Substitutions in an antibody Fv against a Bradyrhizobium DUF6894 protein

The starting design was an antibody Fv that sat across strands, loops and a helix of its target, a DUF6894 domain-containing protein from Bradyrhizobium. Every structure and outcome here was computed, and none was measured. Numbering runs sequentially along each chain and follows no antibody scheme.

Target: MPRYYFHYRDGSSIFEDVVGEVFADASLAIQHATKIARELVRGGEPTNAAIVVVEGGQHLFEVPLGEQGD

Starting design: VH: EVQLQQSGPELVKPGASVKMSCKASGYNFATHAMHWVKQKPGQGLEWIGYIFALLNSLKYNEKFKGKATLTSDKSSSTAYMELSSLTSEDSAVYYCARISRGHYWGQGTLVTVSA VL: DIVMTQSPATLSVTPGDRVSLSCRASQSIGSDLHWYRQKSHESPRLLIKYASTLESGIPSRFSGSGSGSDFTLSINSVEPEDVGVYYCQNKLSSRLTFGSGTKLEIK

The two are predicted to dock like this:
């Protein structure tokens, strides 16, 4: 199963995931990235931030952070 | 009321190791990077690295690889730094700091390496 | 690596003087330049963020200017409580880089 990395971009800063996580497919990896994004929103209100999902060195998807209503 | 409370001063011998702590309160510890900074007496500020618990993200200044080891415990909202193979060059005040979405510094931990 | 050069190293002034502190980056950093003051036996305190934005609670006599590689912190009328060491800092690529510092003294 592929290993996916979940990097966090916050303005000019990028925080690289040095461990990664194994998922059966990209759909499950995107669900995981969405969970991370929700936790980060609860810790603050980022304005230009996203979780970047990477597999095999390839940028697959971005999950933007946004203010969540209910 | 964000607060960063660091462990007390350490007096240690050359060649030993020391582990210090930085306990965070007033915010979600796991969702922000915790930086560590060295300041030798009468000198400037030198970045050691950060740990970002939620993201499994860790970065070191190359100068401190092999000297400093950063860890954390999410359940106690505490970041740790261990310094190994201590020499007199490691005598300094060490700060933890949260720099994202606010600017909060611990009070510093004084490490004195003395024979 | 980005090197931050501050000048002068020490500045001795009289209360009420206008002063300017310089910070030069070895390459362009846009506006990712932040100013701190560290008083004796204290942790650093943020004064100016993103080159020119005054931090909440900081007196309006402090101001910042510049972009790219040349930055200035200005104190319009120095007060005795302004004694300390001033550092410029950038945080590009999630690394913290500090300048060498400018010590401000009152005569």

Target Phe15 lay at the centre, surrounded by heavy Ala33, Tyr50, Phe52 and Ser57 and light Ser94. Heavy Phe52 also reached target Tyr8 and Leu40, while heavy Leu54 rested on the helix. Heavy Asn56 and Ser57 hydrogen-bonded to the target backbone, and heavy Arg101 formed a salt bridge with target Asp10.

The first variant, heavy T31V + light D32N, left predicted affinity about level. The valine kept the threonine's contact with target Leu40 and added Gly43, while light residue 32 gave up a glancing touch on target Ser12. Light Leu92 gained a hydrogen bond and heavy Arg101 lost one, so small changes may have cancelled. The starting design remained the parent.

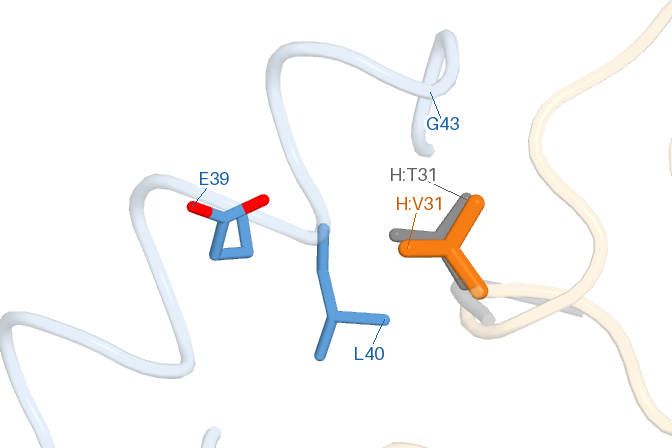
Heavy T31V, with the old side chain gray, the new one orange, and target Glu39, Leu40 and Gly43 blue. Throughout, dashed lines are the polar contacts of just the one model drawn; a bond that most other predictions lack is treated as absent in the text.

With heavy Y50I + light S94Y, computed binding went down sharply. The isoleucine still touched target Phe15. Light Tyr94 lost the serine's hydrogen bond to the target Ile14 backbone and reached target Tyr8 and Asp10, whose bonds to heavy Arg101 disappeared. Either crowding by the new ring or removal of the old one could have been responsible.

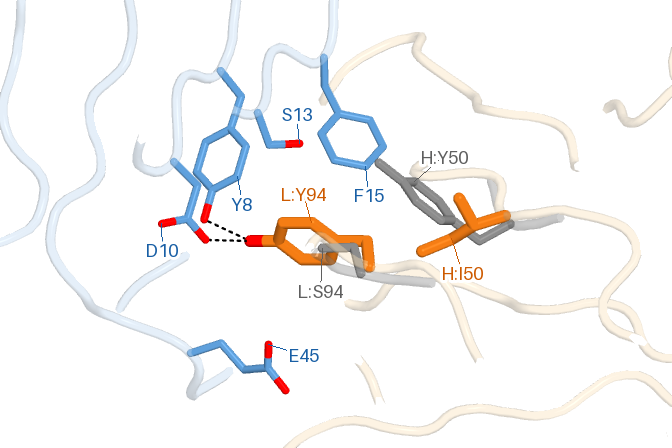
Light S94Y and heavy Y50I near target Tyr8, Asp10 and Phe15, with the old binder laid onto the new pose.

Heavy N56G + R101G was disfavored by the calculation. Heavy Asn56 had paired its backbone with target Val18 and leaned on Val19, while heavy Arg101 had engaged target Tyr8, Asp10 and Gly44. Neither glycine held a lasting contact. Glycine can make the same backbone bond, so its loss suggests a looser loop.

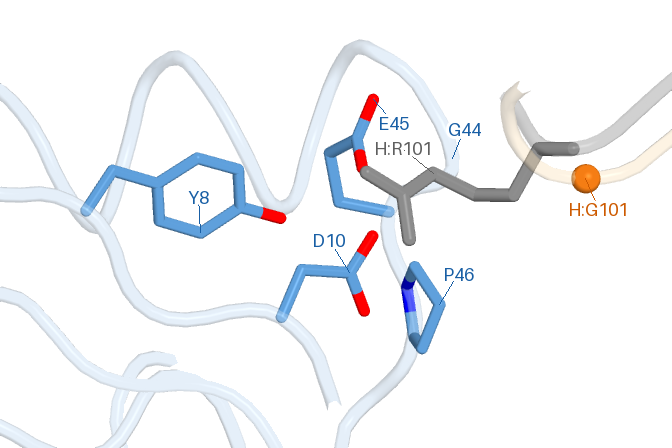
Heavy R101G beside target Tyr8, Asp10 and Gly44.

Predicted affinity rose with heavy N28D + light S94A, which became the parent. Heavy residue 28 had no stable contact before or after. Light Ala94 stayed against target Phe15 without the serine's bond to Ile14, and heavy Arg101 lost its bond to target Tyr8. A methyl group may suit that aromatic neighbour better than a hydroxyl, but the contacts do not readily explain the gain.

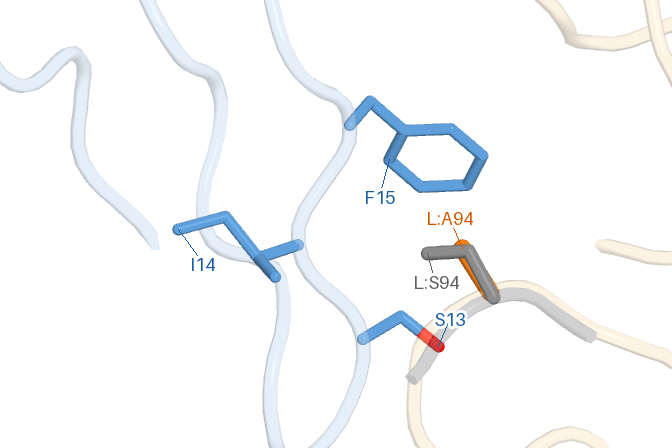
Light S94A beside target Ser13, Ile14 and Phe15.

Heavy L55I alone sent computed binding up and was carried forward. The leucine had touched only target Tyr8, whereas the isoleucine also reached Phe15 and Asp17. The two side chains are the same size, so moving the branch closer to the backbone probably improved the fit.

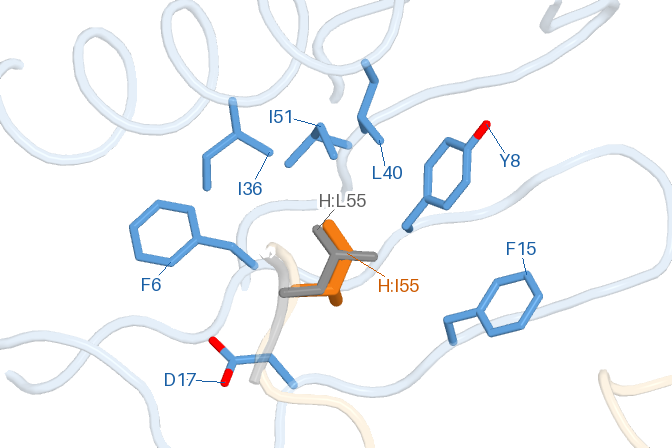
Heavy L55I among target residues including Tyr8, Phe15 and Asp17.

Heavy R101N + light K91R + L92Y + S93T was superior by the score, and all four substitutions entered the parent. Heavy Arg101, by now modelled in a salt bridge with target Glu45, gave way to an asparagine bonded to the target Gly44 backbone. Light Arg91 kept the lysine's backbone bond to target Ser13 and added a salt bridge with Asp10. Where light Leu92 had simply rested against target Ser12, the tyrosine also hydrogen-bonded to it and, through its backbone, to Ser13. Light Thr93 lost a backbone bond to target Ser12. The light CDR3 loop seemed better anchored on this polar stretch, though no single substitution can take the credit.

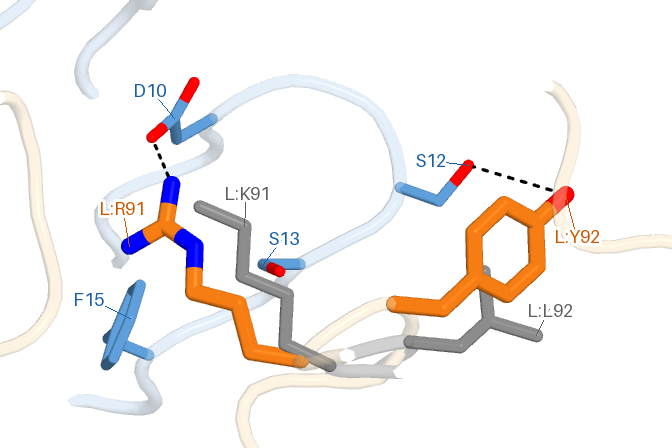
Light L92Y and K91R with target Asp10, Ser12, Ser13 and Phe15.

Predicted affinity fell steeply for heavy Y50A + S57Q + light R91D + Y92F. The Fv adopted another pose, with heavy Gln57 at target Leu40, Gly43 and Glu45, and light Phe92 at target Arg42. Heavy residue 50 lost target Phe15, and light residue 91 lost its salt bridge. Removing a ring and facing target Asp10 with a like charge plausibly undermined the original arrangement.

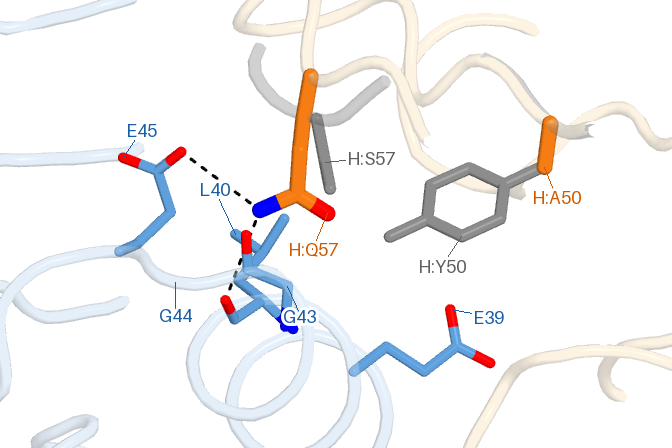
Heavy S57Q and Y50A with target Leu40, Gly43 and Glu45, the old binder laid onto the new pose.

Heavy S57I by itself was strongly disfavored by the calculation. The isoleucine touched target Phe15, Glu16 and Asp17 but could not replace the serine's hydrogen bond to the Glu16 backbone. Heavy His32 also let go of target Glu45. The site appears to need a small polar group more than extra hydrophobic surface.

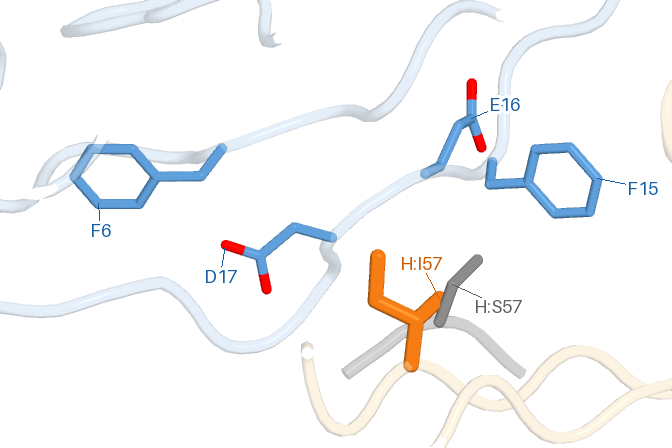
Heavy S57I against target Phe15, Glu16 and Asp17.

For heavy F52Y + L54Y + S57A + S100N, predicted affinity was much lower. Both tyrosines lost their predecessors' contact with target Leu40, although heavy Tyr52 bonded to target Glu45. Heavy Ala57 lacked the bond to target Glu16, and heavy Asn100 came against target Phe15. The missing serine hydroxyl and poorer packing on the helix are both plausible causes.

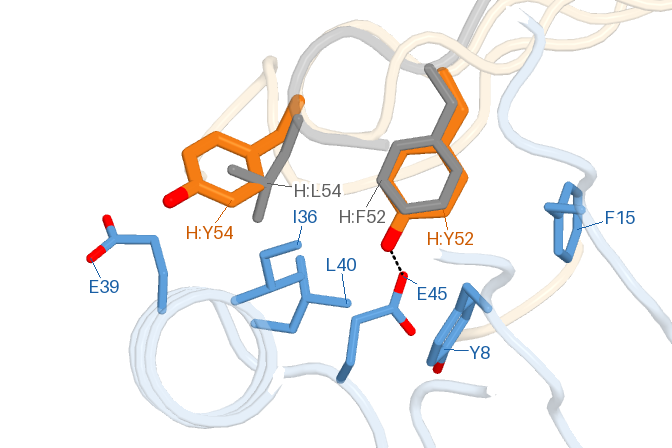
Heavy F52Y and L54Y with target Tyr8, Phe15, Ile36, Glu39, Leu40 and Glu45.

Heavy Y50S + L54A + S100V + light Y92F proved far inferior by the score. Heavy Ser50 only grazed target Phe15, and heavy Ala54 no longer reached target Ile36, Glu39 or Leu40. Heavy residue 100 stayed peripheral, while light Phe92 kept its backbone bonds but lost the hydroxyl's bond to target Ser12. Shrinking two large side chains probably left hydrophobic surface uncovered.

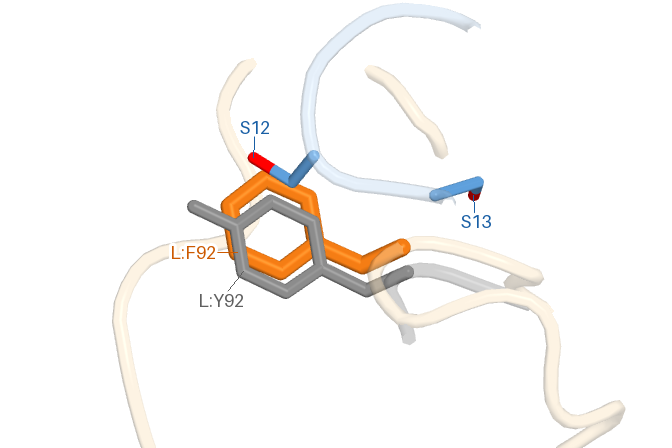
Light Y92F beside target Ser12 and Ser13.

Computed binding went down a long way with heavy T31M + L58K. The methionine lay against target Glu39 instead of Gly43, and the lysine lost the leucine's faint contacts with target Glu16 and Val18. Heavy His32 and light Ala94 each shed some packing. These modest changes do not explain so large a drop.

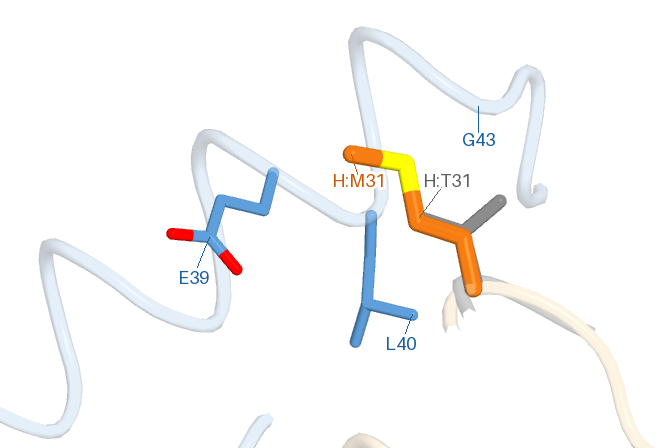
Heavy T31M near target Glu39, Leu40 and Gly43.

The calculation heavily disfavored heavy F52S + S57I. The Fv could not be placed reliably, so no new contacts could be read. The pair removed the ring spanning target Tyr8, Phe15 and Leu40 and repeated a substitution that had been costly alone.

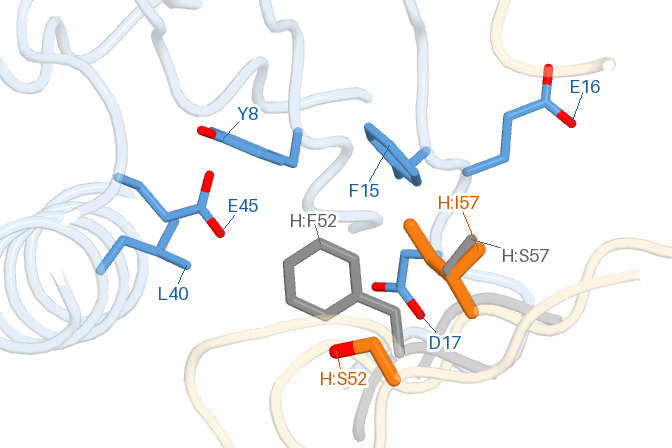
Heavy F52S and S57I near target Tyr8, Phe15, Glu16 and Leu40, with the variant laid onto the earlier design's pose.

On the reversion heavy I55L, predicted affinity fell. The leucine kept target Tyr8 but lost Asp17, and heavy Thr31 slipped off target Gly43. The preference for isoleucine thus held in both directions and in different backgrounds.

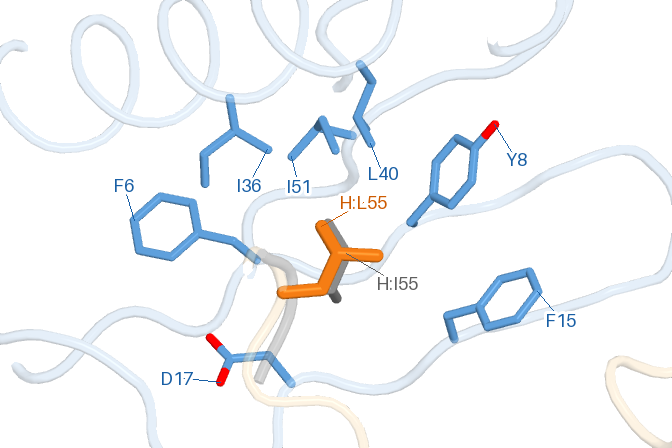
Heavy I55L among target residues including Tyr8, Phe15 and Asp17.

Heavy A53S + I99P + N101R + light A94G was inferior by the score. Heavy residues 53 and 99 made no persistent contact in either form. Heavy Arg101 exchanged the asparagine's bond to target Gly44 for a salt bridge with Asp10, while light Arg91 lost its own, suggesting that the arginines competed for one carboxylate. Light Gly94 merely brushed target Ser13 and Phe15, where the alanine had nestled.

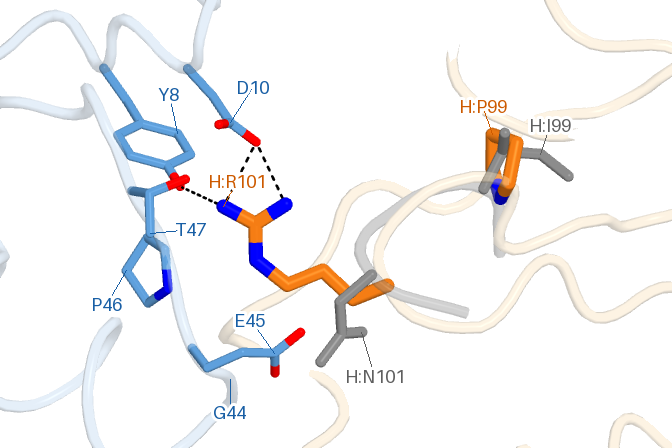
Heavy N101R and I99P with target Asp10, Gly44 and Pro46.

With heavy F52L alone, predicted affinity was far lower. The leucine retained target Phe15 but reached neither Tyr8 nor Leu40, and nearby heavy Ile55 changed partners. Hydrophobicity was apparently insufficient without the breadth of the ring.

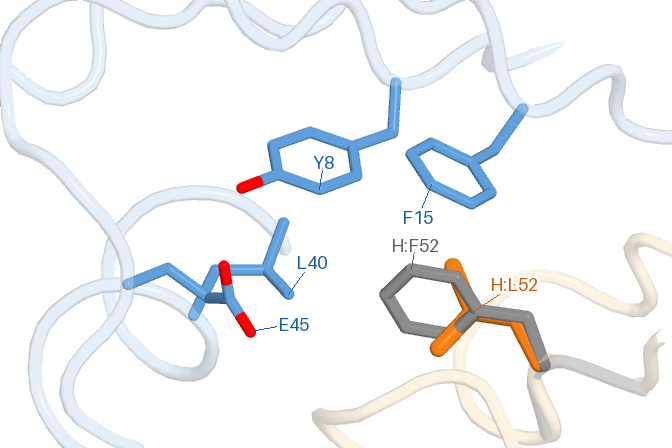
Heavy F52L with target Tyr8, Phe15, Leu40 and Glu45.

The best design overall was therefore the parent carrying heavy N28D + L55I + R101N and light K91R + L92Y + S93T + S94A. Its predicted affinity was far higher than that of the start, and its interface was modelled with confidence.

Final design: VH: EVQLQQSGPELVKPGASVKMSCKASGYDFATHAMHWVKQKPGQGLEWIGYIFALINSLKYNEKFKGKATLTSDKSSSTAYMELSSLTSEDSAVYYCARISNGHYWGQGTLVTVSA VL: DIVMTQSPATLSVTPGDRVSLSCRASQSIGSDLHWYRQKSHESPRLLIKYASTLESGIPSRFSGSGSGSDFTLSINSVEPEDVGVYYCQNRYTARLTFGSGTKLEIK

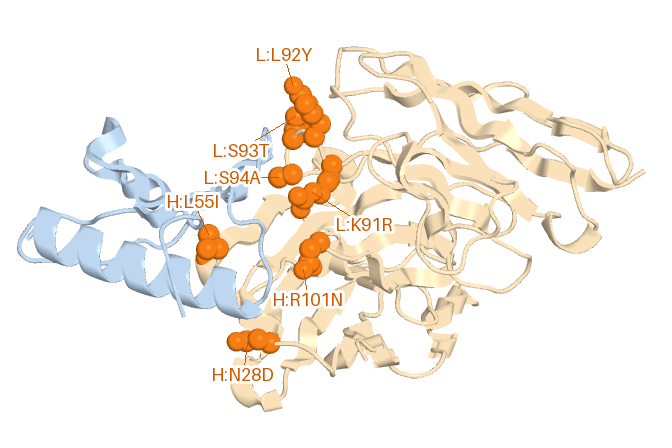
The final complex, with the target pale blue, the binder pale orange and the side chains that differ from the start as orange spheres.

The predictions favor a binder that closely covers target Tyr8, Phe15 and Leu40 and hydrogen-bonds to the backbone alongside. The clearest evidence, from single substitutions, supports phenylalanine at heavy 52, isoleucine at heavy 55 and serine at heavy 57. Combined substitutions more tentatively support an aromatic ring at heavy 50, leucine at heavy 54 against the helix, and alanine at light 94 beside target Phe15. At the polar rim, the favored set was light Arg91 on target Asp10, light Tyr92 along target Ser12 and Ser13, and heavy Asn56 and Asn101 on the target backbone.

The calculations argue against shrinking the central hydrophobic side chains or trading the heavy Ser57 hydroxyl for bulk. With less certainty, they also discourage glycine at contact positions, a large ring at light 94, and either an acid or a second arginine facing target Asp10.